# Antibody substitutions against liverwort ribosomal protein uS11m

Target, small ribosomal subunit protein uS11m from Marchantia polymorpha: MQKKHGITNMQKKHCITYIQSTFGNTIITLTDYNGNTKTWSSSGSVGFKGSRRSTNYAAQATAENAARVAIQLGFKFVEVRIKGLGYGKESSLRGLKLGGLIITKIRDVTPTPHNGCRPPKKRRV

Starting antibody Fv: VH: QVQLVQSGAEVKKPGSSVKVSCKASGYTFTSYSISWVRQAPGQGLEYLGYIVPKYDLTNYNDKFKGRVTITADKSTSTAYMELSSLRSEDTAVYYCARSPLEYIFSGMDVWGQGTMVTVSS VL: DVVMTQSPLSLPVTLGQPASISCRSSQSLQDSDGNTYLYWFQQRPGQSPRRLIYKASNRASGVPDRFSGSGSGTDFTLKISRVEAEDVGVYYCMQGLYAPATFGQGTKLEIK

Co-folded model of the target and the binder:
Amino acid sequence: MQKKHGITNMQKKHCITYIQSTFGNTIITLTDYNGNTKTWSSSGSVGFKGSRRSTNYAAQATAENAARVAIQLGFKFVEVRIKGLGYGKESSLRGLKLGGLIITKIRDVTPTPHNGCRPPKKRRV
Amino acid sequence: QVQLVQSGAEVKKPGSSVKVSCKASGYTFTSYSISWVRQAPGQGLEYLGYIVPKYDLTNYNDKFKGRVTITADKSTSTAYMELSSLRSEDTAVYYCARSPLEYIFSGMDVWGQGTMVTVSS
Amino acid sequence: DVVMTQSPLSLPVTLGQPASISCRSSQSLQDSDGNTYLYWFQQRPGQSPRRLIYKASNRASGVPDRFSGSGSGTDFTLKISRVEAEDVGVYYCMQGLYAPATFGQGTKLEIK
Repeated sequence: MQKKHGITNMQKKHCITYIQSTFGNTIITLTDYNGNTKTWSSSGSVGFKGSRRSTNYAAQATAENAARVAIQLGFKFVEVRIKGLGYGKESSLRGLKLGGLIITKIRDVTPTPHNGCRPPKKRRV
Repeated sequence: QVQLVQSGAEVKKPGSSVKVSCKASGYTFTSYSISWVRQAPGQGLEYLGYIVPKYDLTNYNDKFKGRVTITADKSTSTAYMELSSLRSEDTAVYYCARSPLEYIFSGMDVWGQGTMVTVSS
Repeated sequence: DVVMTQSPLSLPVTLGQPASISCRSSQSLQDSDGNTYLYWFQQRPGQSPRRLIYKASNRASGVPDRFSGSGSGTDFTLKISRVEAEDVGVYYCMQGLYAPATFGQGTKLEIK
């Protein structure tokens, strides 16, 4: 039987997790390598609200739950794509590890005008 | 110039602990992971684990879990590896190596000079 | 753990002649992202390892073009087209796809 290139048991064990951080919420979306969403959760949806403290604990719990779902689906390895400037990034990574996923890559996919040597408009932030 | 400079050689007794430092310079410390690898005399290379200092994220080789702790101090751009309950078979040169976050434990494009740890009674 | 097996373990070579080192992994090192997570390192006597090849076939910065990597799946080769005196040392392959990273036993290259 001809094996389809790009579809192997190893590919079925790899997922991508997007950690979208805002200052009031952390959103975790888990996809396969084809981009198909397998689970979605947010810190708000797990019952934590308000302060930075809520964001950190809720972000960790949300990520751990997403990772446990991923393990049940047969995933083992995760590439993490981090987007946004909010809180909860570190806690989300810790949650993914606690849920049993092995983090192999971390990529910042936040759109940014910064490109090293040339600020776009003399930014004063 | 990118450098990883490690602490000096150590002689330890069995049952004690050792903590090796790895000071980074010449690059943005938080943009890379730091991995630890050891090499027993006359032997090959053995992976211990990594830290991603930006996120305080660690992962350890299960062979050493419970005995190895990897930490980092972002303010001094220094990573540390502590190995406890030392045995004679832990005698080795211990290396740190950095990797881009896209290849957390596998880039290893710059290595420290190594730290000899000798465990003897 | 993924087992990495190198051959030969000792490689005497005449200056100016080619050298070839094989590395075999117990599992495929090709990931769904299209990359192959095999790496080659050189350790000169008394020195730290230095990365030569990353992702099976890419030469690291500053590595002479007489070094090349090839292979796929589970079988990989490091070639030196013309061995120079500075090439003496131990060469290691490594897989970086599965935790923990694992290394081959090393190949000691010597000038005979």

Binder residues carry H: (heavy) or L: (light) and are numbered sequentially along each chain. Target residues have no prefix.

Initially, CDR-H3 pairs with the target backbone at T104 and I106, where a loop becomes a strand. CDR-H2 meets helix residues E90, L93 and K97, while the light chain reaches M10, Y33, F77 and K105. All structures and binding outcomes here are computed, not measured.

## Variant 1

Q: What does H:F105->L/H:M108->F do?

A: It ranks better and becomes the working design. In CDR-H3, leucine rests against T104 as phenylalanine did, and neither residue at H:108 steadily touches the target. H:I104 loses contact with I103. These contacts do not explain the gain.

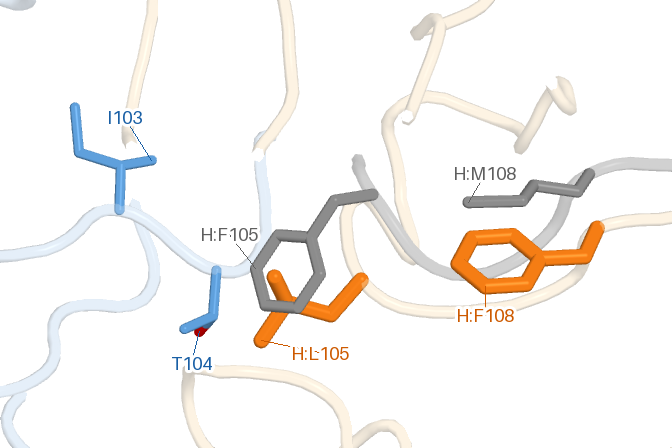
H:F105->L/H:M108->F, with old side chains gray, new ones orange, and target I103 and T104 blue. The close-ups each come from a single predicted structure, whose polar contacts are dashed; a bond that most other predictions lack is treated as absent in the text.

## Variant 2

Q: How does H:I104->Y/L:D33->Q fare?

A: It ranks far worse, and no reliable pose emerges. H:I104 had paired backbones with T104 and nestled against T104, K105 and I106, while L:D33 formed salt bridges with K105 and R107. Tyrosine may be too bulky, and neutral glutamine cannot replace the charge.

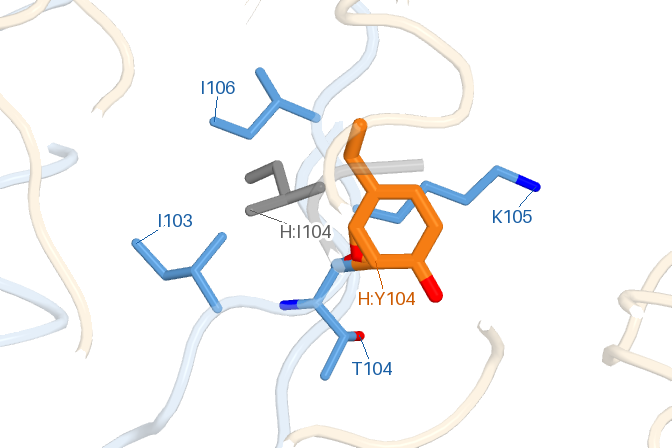
H:I104->Y with target T104, K105 and I106.

## Variant 3

Q: What follows from H:Y55->G/H:L105->I?

A: The pair is predicted to impair binding. The CDR-H2 tyrosine covered E90, L93 and I106, whereas glycine only grazes E90 and R94. H:T58 also loses its backbone hydrogen bond to K97. Isoleucine keeps the T104 contact, so the missing ring is the likelier cause.

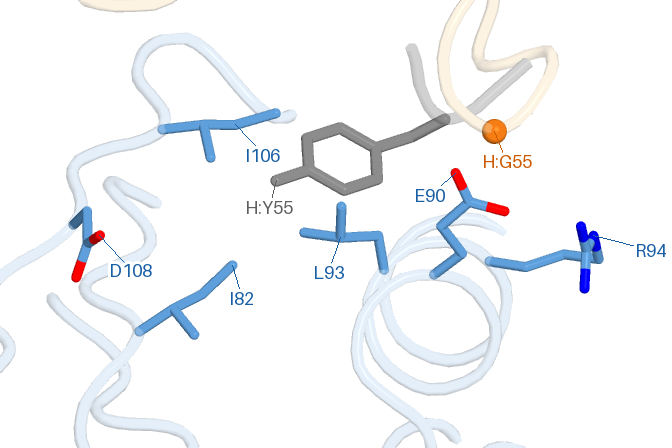
H:Y55->G with target E90, L93, R94 and I106.

## Variant 4

Q: What about H:E102->H/H:I104->F?

A: This is predicted to be severely damaging, and the antibody cannot be placed with confidence. H:E102 had only brushed the target, while H:I104 lay closely along it. As in variant 2, an aromatic ring may not fit there, though neither variant isolates that substitution.

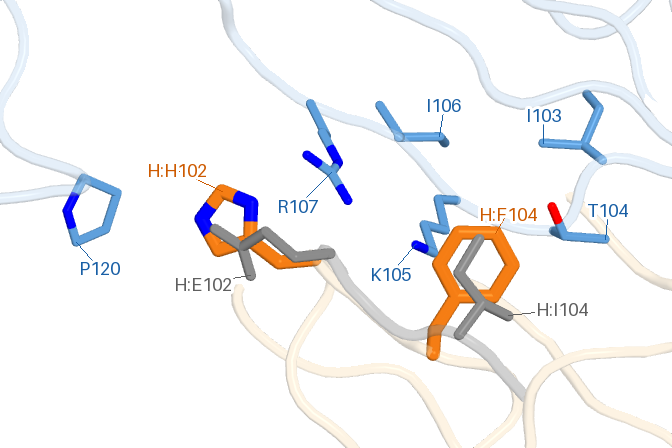
H:E102->H/H:I104->F with target T104, K105, I106 and R107.

## Variant 5

Q: Where does H:T58->P/L:S32->D rank?

A: About level: it is predicted to be tolerated but is not carried forward. Proline keeps the backbone hydrogen bond to K97 and loses threonine's side-chain bond. In CDR-L1, aspartate gives up a backbone bond to Y33 but adds contact with M10 and Q11. Gains and losses may cancel.

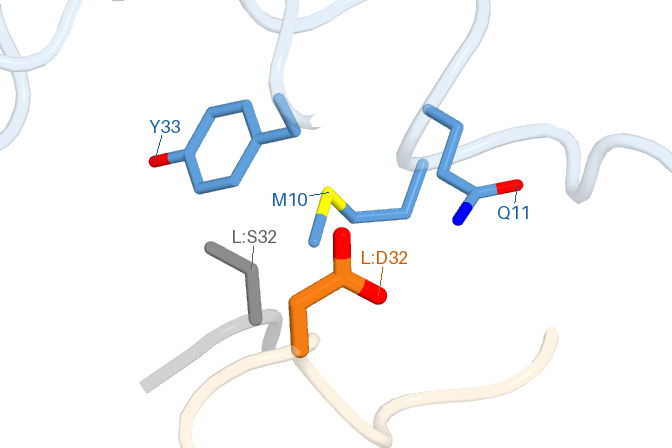
L:S32->D with target M10, Q11 and Y33.

## Variant 6

Q: What is the effect of L:D31->H/L:A60->S?

A: It is predicted to improve binding and becomes the working design. L:D31 formed a salt bridge with K105 but sat near the negative E79. Histidine instead hydrogen-bonds to E79 and lies against M10 and Y33, plausibly replacing repulsion with a better fit. L:60 in CDR-L2 has no steady contact either way, though it could contribute indirectly.

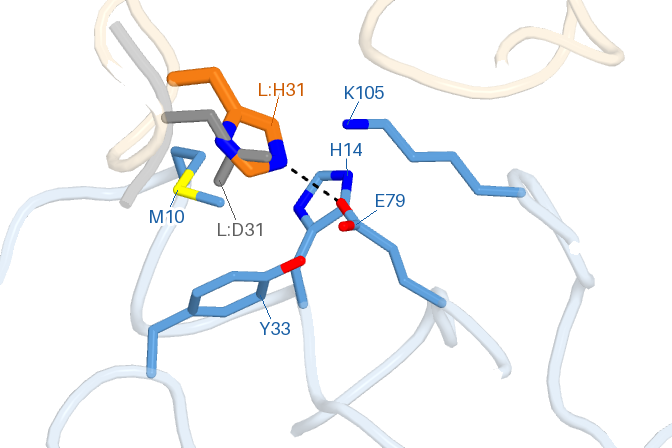
L:D31->H with target M10, Y33, E79 and K105.

## Variant 7

Q: How does L:S32->R/L:L97->K compare?

A: It is predicted to destabilize the complex greatly. Arginine bonds to the Y33 backbone but lacks serine's contacts with M10 and Q11. In CDR-L3, leucine packed against M10 and H14, whereas lysine scarcely reaches the target. That patch may prefer a nonpolar partner.

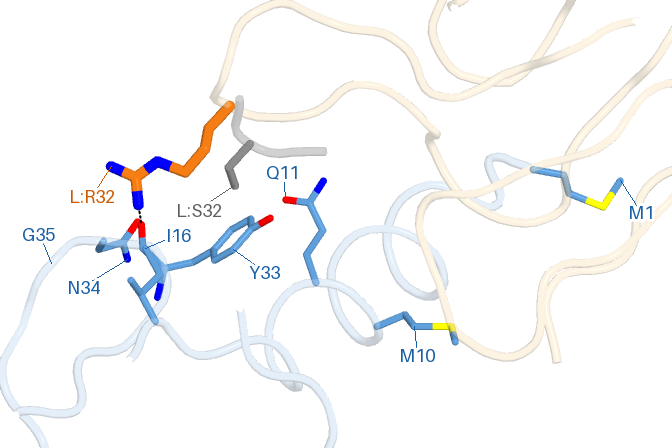
L:S32->R with target M10, Q11 and Y33.

## Variant 8

Q: What happens with H:L105->Y/L:H31->D?

A: The design ranks far worse. Tyrosine still meets T104, but the pose shifts. Aspartate regains the K105 salt bridge while losing histidine's packing and facing E79 with a like charge. Either that exchange or the larger ring could be responsible.

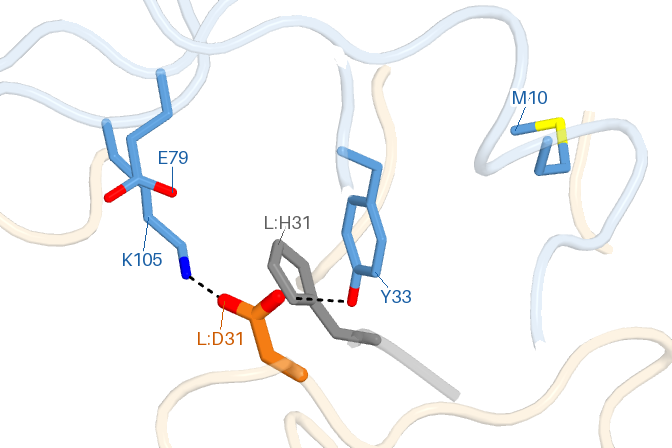
L:H31->D with target M10, Y33, E79 and K105.

## Variant 9

Q: How does H:P100->N/L:H31->D perform?

A: Binding is predicted to be strongly impaired. Aspartate again trades histidine's contacts for the K105 salt bridge. Neither residue at H:100 holds a steady contact, but removing proline may loosen CDR-H3.

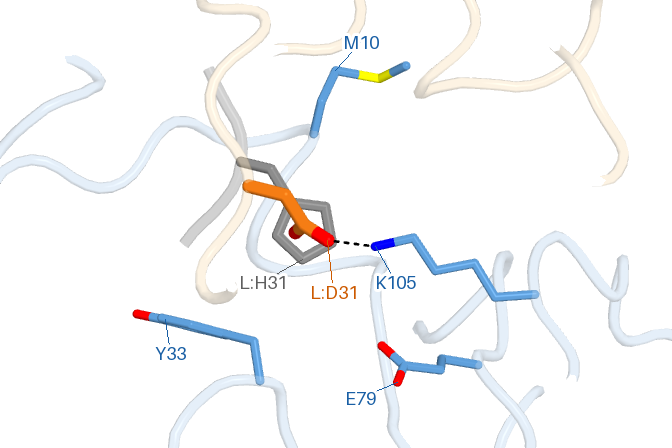
L:H31->D alongside target M10, Y33, E79 and K105.

## Variant 10

Q: What comes of H:T58->D/L:H31->I?

A: It ranks worse. Aspartate turns a hydrogen bond with K97 into a salt bridge. Isoleucine touches Q11 and Y33 but loses M10 and the E79 hydrogen bond, suggesting that L:31 needs more than the absence of negative charge.

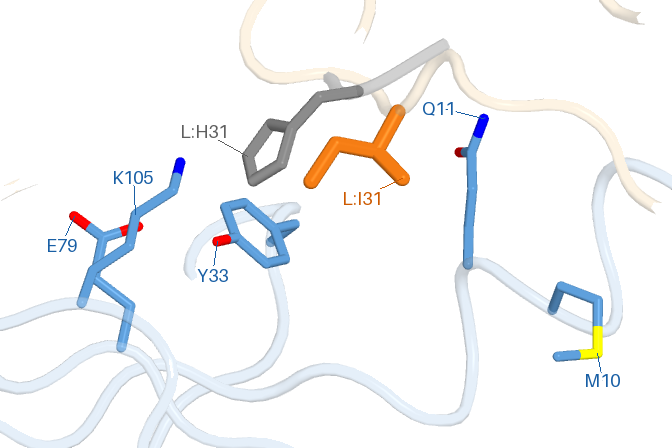
L:H31->I with target M10, Q11, Y33 and E79.

## Variant 11

Q: Where does H:Y55->L/L:H31->D land?

A: It ranks far worse than the working design. Leucine retains E90 and L93 but misses I82 and I106, which the longer tyrosine reached. Aspartate again sits near E79. Reduced hydrophobic coverage and charge repulsion may add together.

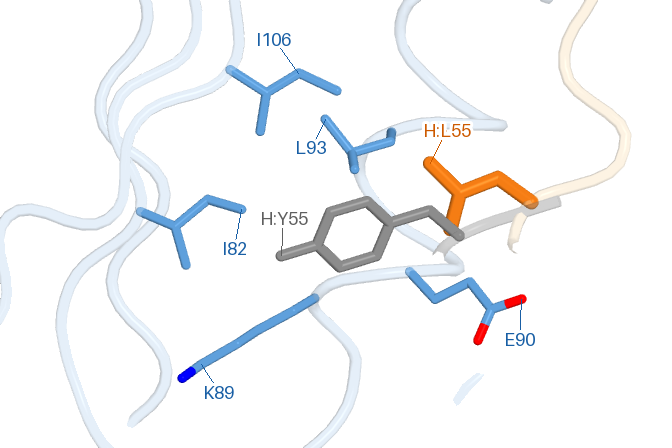
H:Y55->L with target I82, E90, L93 and I106.

## Variant 12

Q: What does L:H31->I/L:L97->N bring?

A: The pair is predicted to be highly damaging. Of histidine's partners, isoleucine keeps only Y33. Asparagine hydrogen-bonds to K105 but gives up leucine's packing against M10 and H14 and its backbone bond to H14. The new polar contact apparently cannot compensate.

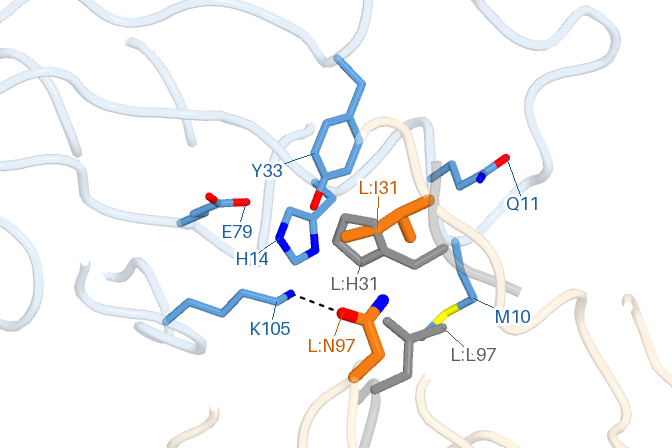
L:H31->I/L:L97->N with target M10, H14, Y33, E79 and K105.

## Variant 13

Q: How does L:H31->D/L:S32->D turn out?

A: It is predicted to destabilize the complex. L:D31 pairs with K105, but both positions lose M10, and their hydrogen bonds to E79 and Q11 disappear. Since L:S32->D was tolerated in variant 5, losing histidine seems the likelier cause, although the background differs.

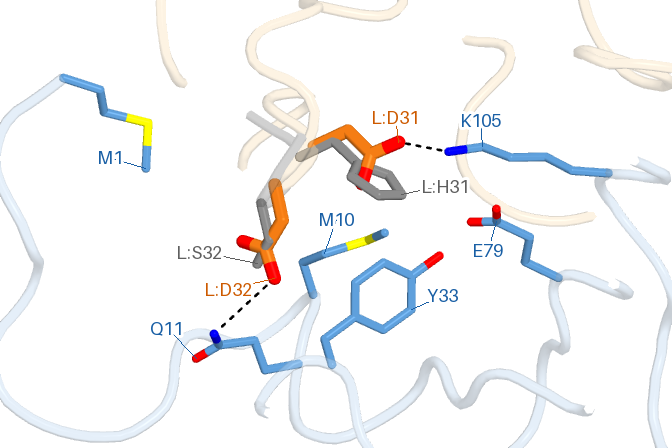
L:H31->D/L:S32->D with target M10, Q11, Y33, E79 and K105.

## Variant 14

Q: What results from H:E102->R/L:A99->M?

A: This variant ranks far worse. In the current working design, H:E102 forms a salt bridge with R107. Arginine only skims that strand, perhaps repelled by K105 and R107. Methionine keeps alanine's contact with I102 but loses F77 despite its greater size.

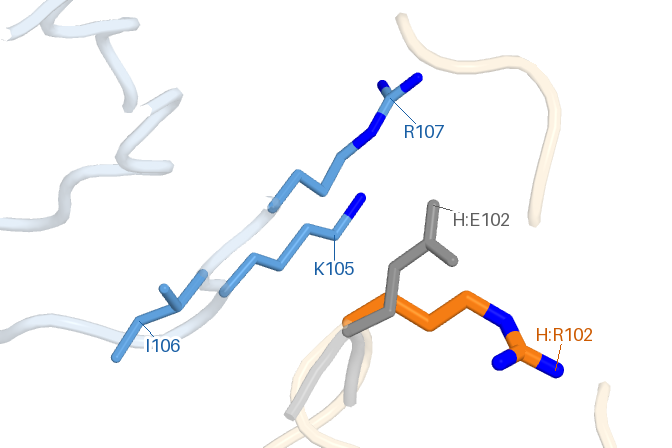
H:E102->R with target K105, I106 and R107.

## Variant 15

Q: How does H:Y103->E/L:Y98->K rank?

A: It ranks worse. H:Y103 lay against K105, and glutamate forms no salt bridge in its place. Lysine retains F77 but loses L:Y98's packing against M10 and H14 and its hydrogen bonds to N9 and the M10 backbone. Both sites may suit rings better than charges.

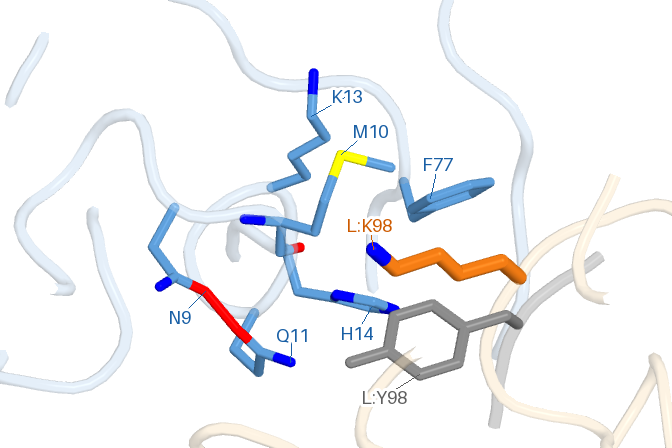
L:Y98->K with target N9, M10, H14 and F77.

## Variant 16

Q: What does H:D56->Q/H:E102->S do?

A: It is predicted to impair binding severely. Glutamine removes a negative charge near E90, but serine loses glutamate's packing and salt bridge with R107. Together with variant 14, this suggests that the R107 pairing matters.

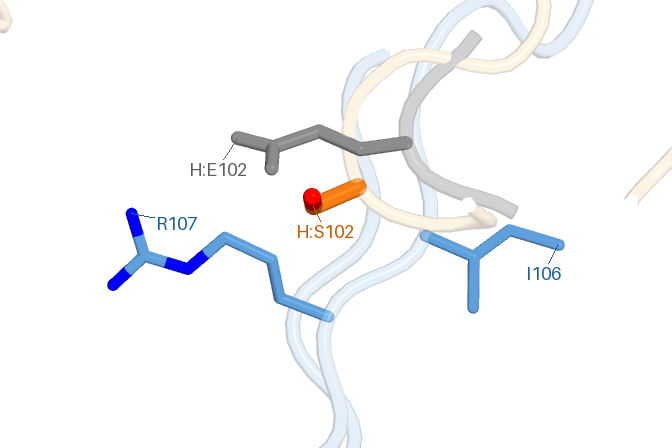
H:E102->S with target I106 and R107.

## The resulting design

Variant 6 is the overall best. It carries H:F105->L/H:M108->F/L:D31->H/L:A60->S, ranks far better than the start and has a confidently predicted interface.

Final sequence: VH: QVQLVQSGAEVKKPGSSVKVSCKASGYTFTSYSISWVRQAPGQGLEYLGYIVPKYDLTNYNDKFKGRVTITADKSTSTAYMELSSLRSEDTAVYYCARSPLEYILSGFDVWGQGTMVTVSS VL: DVVMTQSPLSLPVTLGQPASISCRSSQSLQHSDGNTYLYWFQQRPGQSPRRLIYKASNRSSGVPDRFSGSGSGTDFTLKISRVEAEDVGVYYCMQGLYAPATFGQGTKLEIK

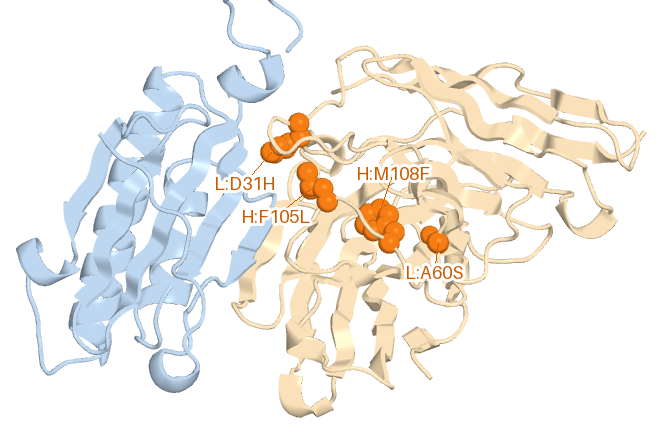
The final complex, with the target pale blue, the binder pale orange and side chains that differ from the start as orange spheres.

## What this target wants

Substitutions came in pairs, so preferences at single positions are inferences.

Along the target strand, the predictions favor backbone pairing through H:L101 and H:I104, aliphatic side chains at H:104 and H:105, and acidic partners for the basic residues: H:E102 for R107 and L:D33 for K105. They favor tyrosine at H:55 to span I82, L93 and I106, and at H:103 against K105.

Around M10, H14 and Y33, they favor leucine at L:97, tyrosine at L:98, and a histidine at L:31 that both packs and hydrogen-bonds to E79.

The predictions argue against aromatic rings at H:104, smaller residues at H:55, losing the acid at H:102, aspartate or isoleucine at L:31, and polar or charged replacements for L:L97 and L:Y98. A new salt bridge did not rescue variants that gave up packing and hydrogen bonds.